Fitting a nanobody to bacterial dUTP diphosphatase

How do you cover a patch of small, greasy side chains while satisfying the charges and exposed backbone around it? That is the problem this site on bacterial dUTP diphosphatase poses for a nanobody.

Target: MFKLRFAEGCEPAYMTEHSAAADLVAREAALLPPGKVVLVPAGVWIDSVEWAQVPTGFLPELQVRARSGLARKASISLANGIGTIDADYRDEVGVLLINHGEEAFIINQGDRLAQMVLNLVARIPGLPVGGERKGGFGSTLVSTPSSMMDIRESGNI

Starting binder: QVQLVESGGGLVQAGGSLRLSCAASGLTLIIDFMAWFRRAPGKEREFVAAIDVESDKTYYADSVKGRFTISRDHAKNTVSLQMNSLRPEDTAVYYCAALVEVYDYGARFRVLRYYWGQGTRVTVSA

Modelled complex:
Amino acid sequence: MFKLRFAEGCEPAYMTEHSAAADLVAREAALLPPGKVVLVPAGVWIDSVEWAQVPTGFLPELQVRARSGLARKASISLANGIGTIDADYRDEVGVLLINHGEEAFIINQGDRLAQMVLNLVARIPGLPVGGERKGGFGSTLVSTPSSMMDIRESGNI
Amino acid sequence: QVQLVESGGGLVQAGGSLRLSCAASGLTLIIDFMAWFRRAPGKEREFVAAIDVESDKTYYADSVKGRFTISRDHAKNTVSLQMNSLRPEDTAVYYCAALVEVYDYGARFRVLRYYWGQGTRVTVSA
């Protein structure tokens, strides 16, 4: 369905035979300052979609979901709740973490940050549909290429 | 685009000192934090020290606390790492990092993303 590509050491794995989600790991080390939202790259890309394997009436997506261990131990959560990765997204999957604590949190390379689920969705019938990805792009920061456009200041003031 | 240039690496005897420097540049650059990370042979990159650009609050890994001091030049986007009482286990490639504020037009959120230098080698001989 999705053909994925991984950086070395970043291939997601299911913890057990019945795990519904595969673990995402940090591709690089990071410090999460208190109260800040940091994008941490996960070393995962969508290379292509095998549309013939997608059930009629559905679109495939990847979801990035929180891990309870980070929330419980360090007050770290996903800033966007659930990261929605659209089927036409081609940039590196990132995990958008917010540190609710009063102390900086250290992420080591290879640390488990989040978990990823393959999901099939049906769009709400009758709603308008945009054109090219640029025009219809409204996914979470985890799945948007514009979050990778460094140094823009438009809209800050 | 963000560019980070490290300098000051080299060979030093145990107990010695080195000072690393890093300069950040880019067309439009809002840096929230500057940091040093290191990668020892056969190990993953690990956190060393960081400084909050606005408040000058500093953060250190336990392994370097009391021996290393991070500081910055308020007039420039430059950070330094003063490394004292060096040990052979401090041998690593040291990477400068900047946590840069970027704006996502689609999501209408400002987020922070790390940018990395190429690294500078520090070797501490016994």

Every structure and every effect on binding here is computed, not measured. Numbering runs sequentially along each chain, without an antibody scheme.

At the start, the binder's framework and its three binding loops (CDR1, CDR2 and CDR3) cover target L31, P33 and V38, with polar contacts to target E28, K36 and Q109. All replacements are in the binder. Each design is compared with the working design, the best so far.

Design 1. Problem: Do D32->E in CDR1 and Y105->R in CDR3 affect binding? Solution: They seem to: predicted binding improves. The longer E32 keeps the salt bridge to target K36, while position 105 trades packing against target R152 for a graze of S154. These contacts don't explain the gain, but both replacements enter the working design.

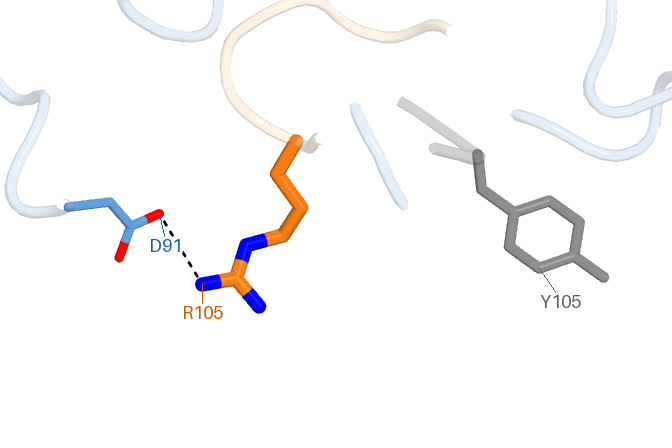
Y105->R near target D91, with the old binder laid onto the new pose, the old side chain gray, the new one orange and the target blue. In every panel, a dashed line is a polar contact in that particular model; only those that persist from model to model count as bonds in the text.

Design 2. Problem: With Y59->F in CDR2 and L99->G in CDR3, binding falls short of the working design: true or false? Solution: True, it is predicted to be far weaker. Position 59 keeps target A104 but loses L31 and P34. Glycine, having no side chain, gives up leucine's packing on target P33 and V38, a plausible cause that this pair cannot isolate.

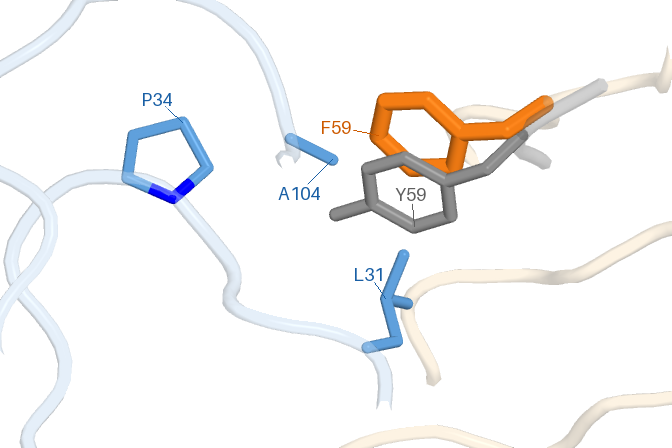
Y59->F beside target L31, P34 and A104.

Design 3. Problem: Do F109->E and R113->M in CDR3 raise, lower or preserve binding? Solution: They lower predicted binding. M113 rests against target L39 as arginine did, but E109 loses the ring's light touch on target L96, and binder Y59 leaves target L31. Reduced nonpolar contact may be the cost.

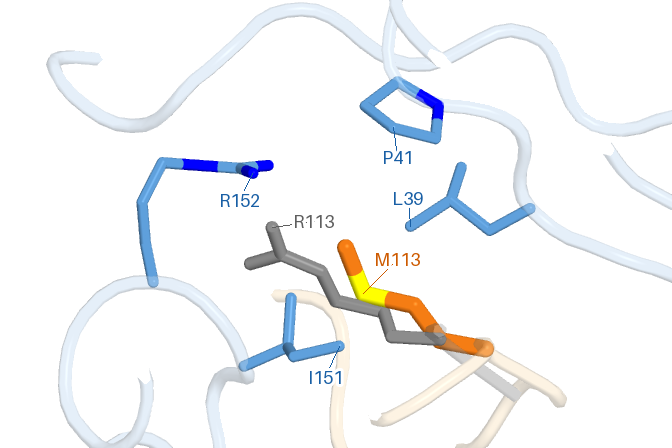
R113->M with target L39, P41, I151 and R152.

Design 4. Problem: Are V102->I and Y103->A in CDR3 a gain or a loss? Solution: A predicted gain, and both are carried forward. Position 102 makes no lasting contact either way, while A103 settles against target I151, where tyrosine had no steady partner. The smaller residue may let the loop approach differently, although binder R113 loosens from target L39.

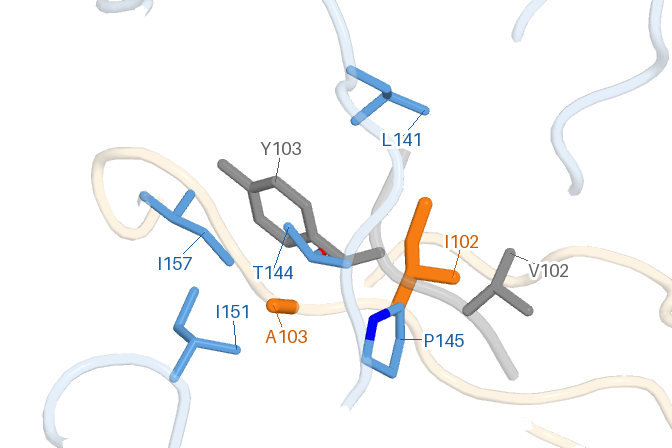
V102->I and Y103->A with target L141, T144, P145, I151 and I157.

Design 5. Problem: Do R105->L and R113->G in CDR3 change binding? Solution: They don't appear to in the prediction, so the working design stays. The arginines only brush target I151 and L39 respectively, which may be why losing them costs little. Elsewhere, binder I102 gains target L39 and binder Y114 stops packing against target L31.

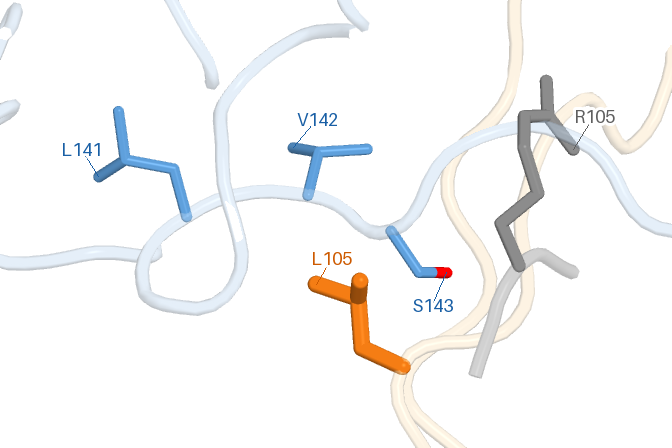
R105->L near target L141, V142 and S143, with the old binder laid onto the new pose.

Design 6. Problem: Is it true that Y59->K in CDR2 with I102->N in CDR3 weakens binding? Solution: True, predicted binding drops sharply. K59 keeps target L31 and A104 and adds I106, while position 102 still has no steady partner. Pressing a charge against greasy residues may be costly, though the asparagine could also contribute.

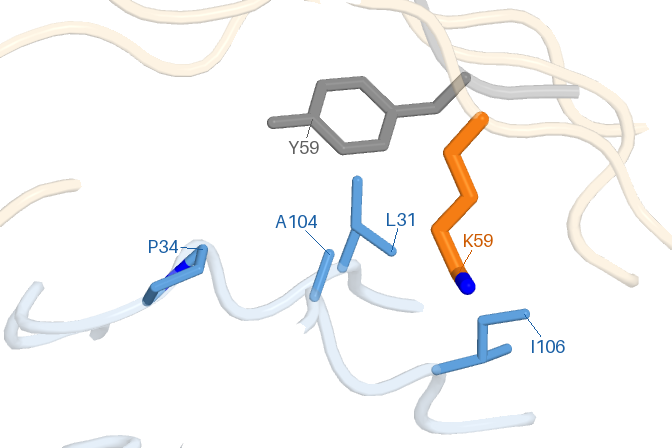
Y59->K among target L31, P34, A104 and I106.

Design 7. Problem: Do I102->F and L112->F in CDR3 raise, lower or preserve binding? Solution: They preserve computed binding, and neither is kept. The previously unengaged position 102 reaches target L39 and M148. Like leucine, F112 lies against target K36 and hydrogen-bonds to V37 and L39. Those bonds run backbone to backbone, which probably explains the tolerance.

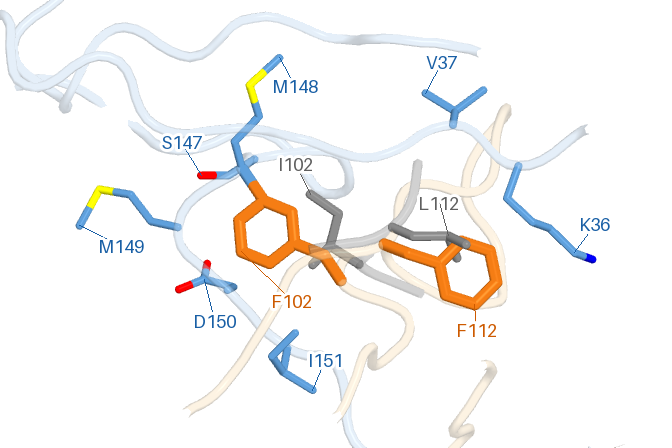
L112->F and I102->F with target K36, V37 and S147 through I151.

Design 8. Problem: Would you call L27->Y in CDR1 with Y59->H in CDR2 a gain or a loss? Solution: A predicted wash, so neither stays. Position 27 loses only a faint contact with target S147. Histidine covers target L31 and A104 as tyrosine does, suggesting that another flat ring can serve.

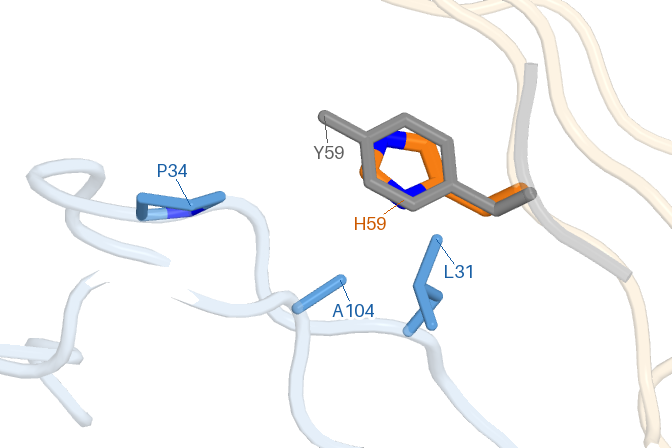
Y59->H beside target L31, P34 and A104.

Design 9. Problem: Do L29->S in CDR1 and Y114->I in CDR3 affect binding? Solution: Apparently not: predicted binding holds, and the working design stands. Position 29 has no steady contact either way. I114 gives up tyrosine's packing on target A30, L31 and V38 and its hydrogen bond to the L31 backbone, leaving only glancing contacts. Binder L99 moves from target V38 to L31 and binder V111 gains target L39, perhaps compensating.

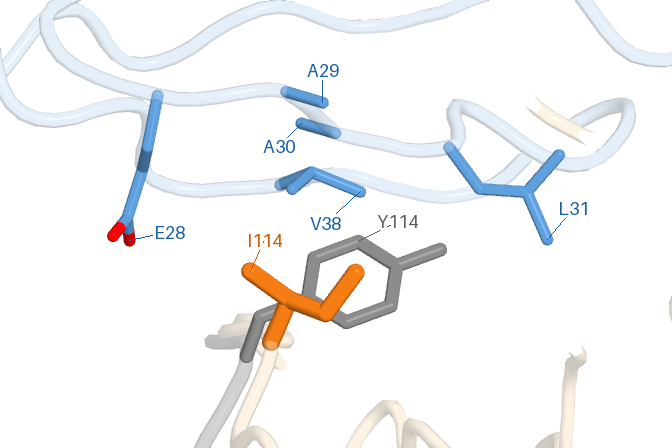
Y114->I with target E28, A29, A30, L31 and V38.

Design 10. Problem: With L29->Y in CDR1 and Y114->F in CDR3, the binder binds less well: true or false? Solution: True, as modelled. Position 29 remains unengaged. F114 still covers target A30 and L31 but loses V38 and, lacking a hydroxyl, the hydrogen bond. That bond alone cannot explain the decline, since design 9 manages without it.

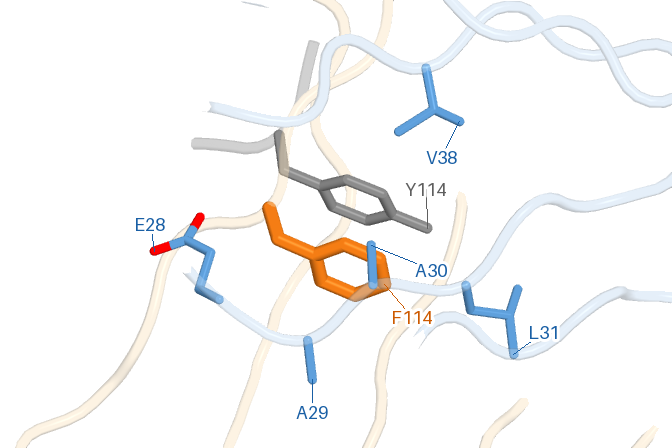
Y114->F with target E28, A29, A30, L31 and V38.

Design 11. Problem: Do F33->Y in CDR1 and A103->I in CDR3 raise, lower or preserve binding? Solution: Predicted binding is preserved, and neither is adopted. Y33 keeps target P33 and adds K36. I103 exchanges alanine's packing on target I151 for light touches on V142, M148 and R152. The effects may be small or may cancel.

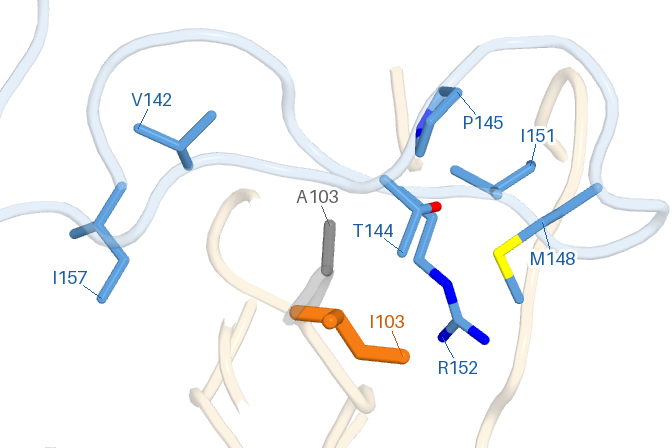
A103->I amid target residues including V142, M148, I151 and R152.

Design 12. Problem: Are L99->V and R105->S in CDR3 a gain or a loss? Solution: A large predicted loss. The shorter valine no longer holds target P33 and V38, serine drops a faint contact with target I151, and binder L112 loses its backbone bond to target L39. Since design 5 tolerates losing R105, position 99 is the likelier cause.

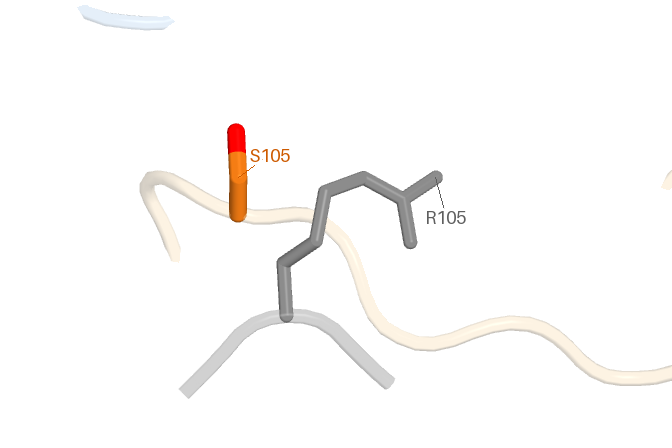
R105->S, with the old binder laid onto the new pose and no target residue close enough to draw.

Design 13. Problem: Does L27->P in CDR1 with L99->V in CDR3 alter binding? Solution: It seems to: predicted binding weakens greatly. Proline loses a marginal contact with target S147, and valine again misses target P33 and V38. Proline could distort its loop, but the repeated pattern suggests that leucine's reach at 99 matters.

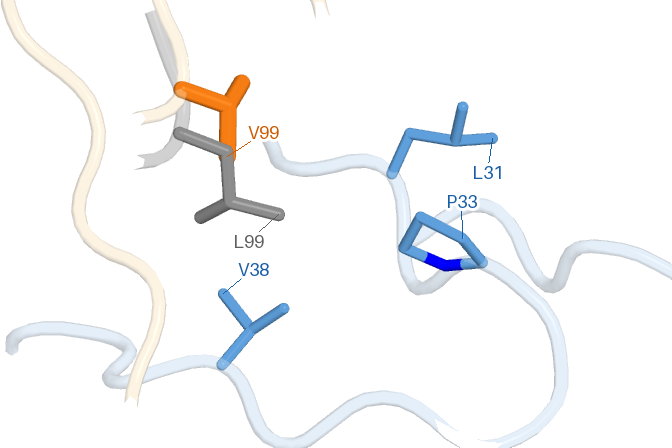
L99->V with target L31, P33 and V38.

Design 14. Problem: Is it true that Y59->F in CDR2 with D104->I in CDR3 weakens binding? Solution: False; predicted binding improves, and both join the working design. F59 keeps target L31 and A104 and adds P34, while position 104 moves its light touch from target I151 to L96. Either reduction in polarity could help. F59's presence here also points toward L99->G as the trouble in design 2.

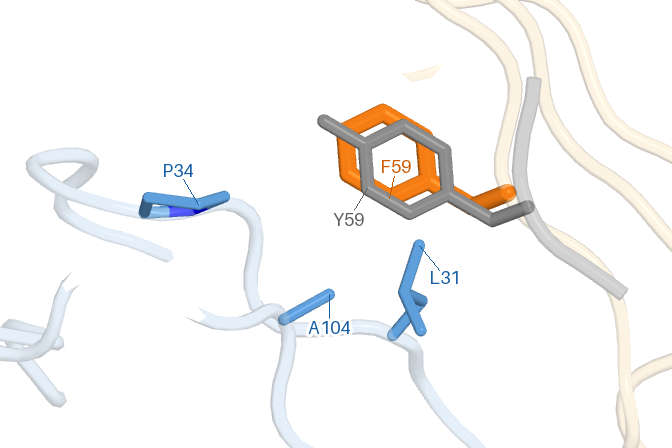
Y59->F beside target L31, P34 and A104.

Design 15. Problem: Do I102->K and R105->Y in CDR3 raise, lower or preserve binding? Solution: They lower modelled binding. In the working design I102 now leans on target R152, and lysine loses that contact, possibly through charge repulsion. Y105 grazes target S154 where arginine had no steady partner, and binder F109 leaves target V37 and A79.

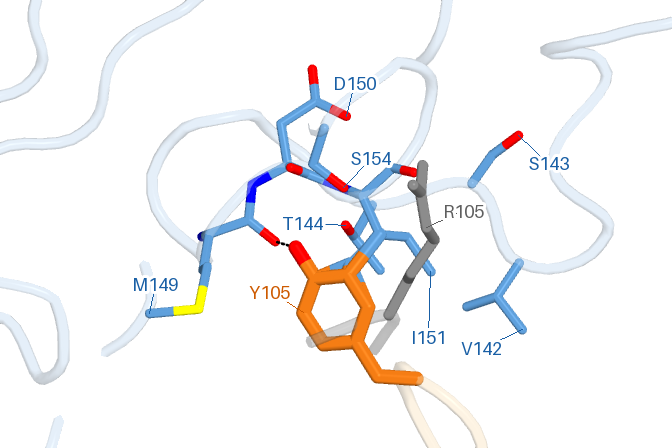
R105->Y near target residues including M149, D150, I151 and S154.

Design 16. Problem: Would you call F33->K in CDR1 with R110->E in CDR3 a gain or a loss? Solution: A large computed loss, even though E110 turns a like-charge encounter with target K36 into a salt bridge. K33 keeps target P33 but loses K36, binder F59 leaves target L31 and P34, and binder E44 loses its hydrogen bond to target Q109. Swapping a ring for a positive charge near target K36 may outweigh the new bridge.

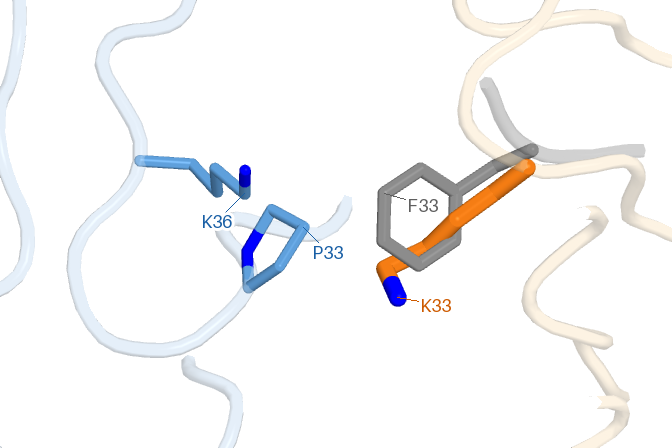
F33->K beside target P33 and K36.

Design 17. Problem: Do F59->Y in CDR2 and R113->K in CDR3 affect binding? Solution: They aren't predicted to, so the working design stays. Both rings cover target L31, P34 and A104. K113 loses arginine's salt bridge to target E153 and merely brushes L39, suggesting that the bridge is dispensable.

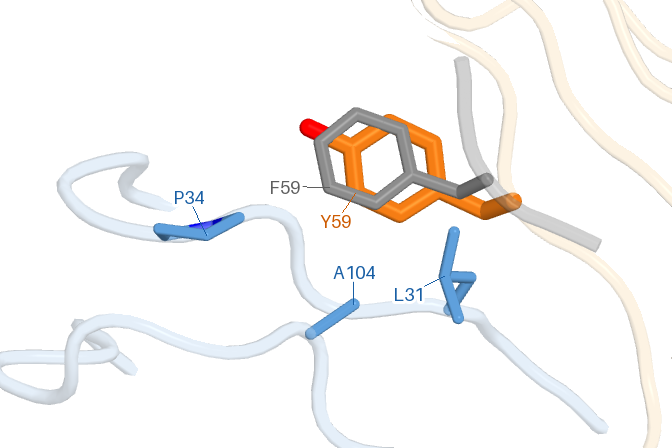
F59->Y beside target L31, P34 and A104.

The best overall is design 14, predicted to bind far better than the start, with a confidently modelled interface. It carries D32->E, Y59->F, V102->I, Y103->A, D104->I and Y105->R.

Final binder: QVQLVESGGGLVQAGGSLRLSCAASGLTLIIEFMAWFRRAPGKEREFVAAIDVESDKTFYADSVKGRFTISRDHAKNTVSLQMNSLRPEDTAVYYCAALVEIAIRGARFRVLRYYWGQGTRVTVSA

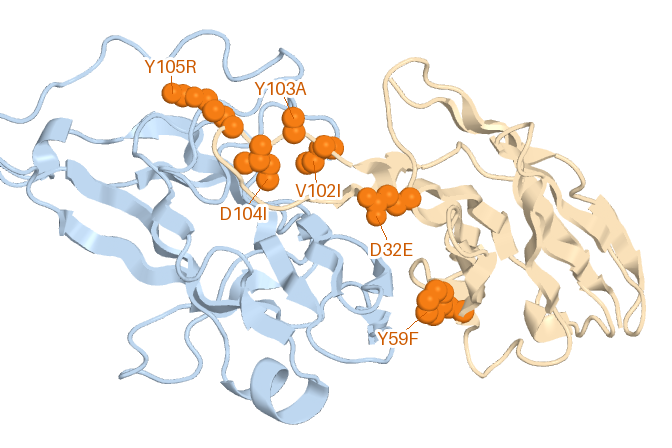
The final complex, with the target pale blue, the binder pale orange and side chains that differ from the start as orange spheres.

What does this target want? Replacements come in pairs and the pose shifts each time, so lessons about single positions are inferences. The predictions favor leucine at binder position 99 against target P33 and V38, a ring at 59 against target L31 and A104, and an aromatic at 33 against target P33.

Around these, binder E32 pairs with target K36, and leucine or phenylalanine at 112 supports backbone bonds to target V37 and L39. Binder Y114 covers target A30, L31 and V38, though isoleucine appears tolerated. Framework F37, F47, E44 and W116 add packing and hydrogen bonds, but are untested.

The predictions favor avoiding a shorter side chain at 99, lysine at 33 or 59, and polar or charged residues at 102 and 109. An extra contact or salt bridge is no guarantee of better predicted binding, especially when hydrophobic packing is lost along the way.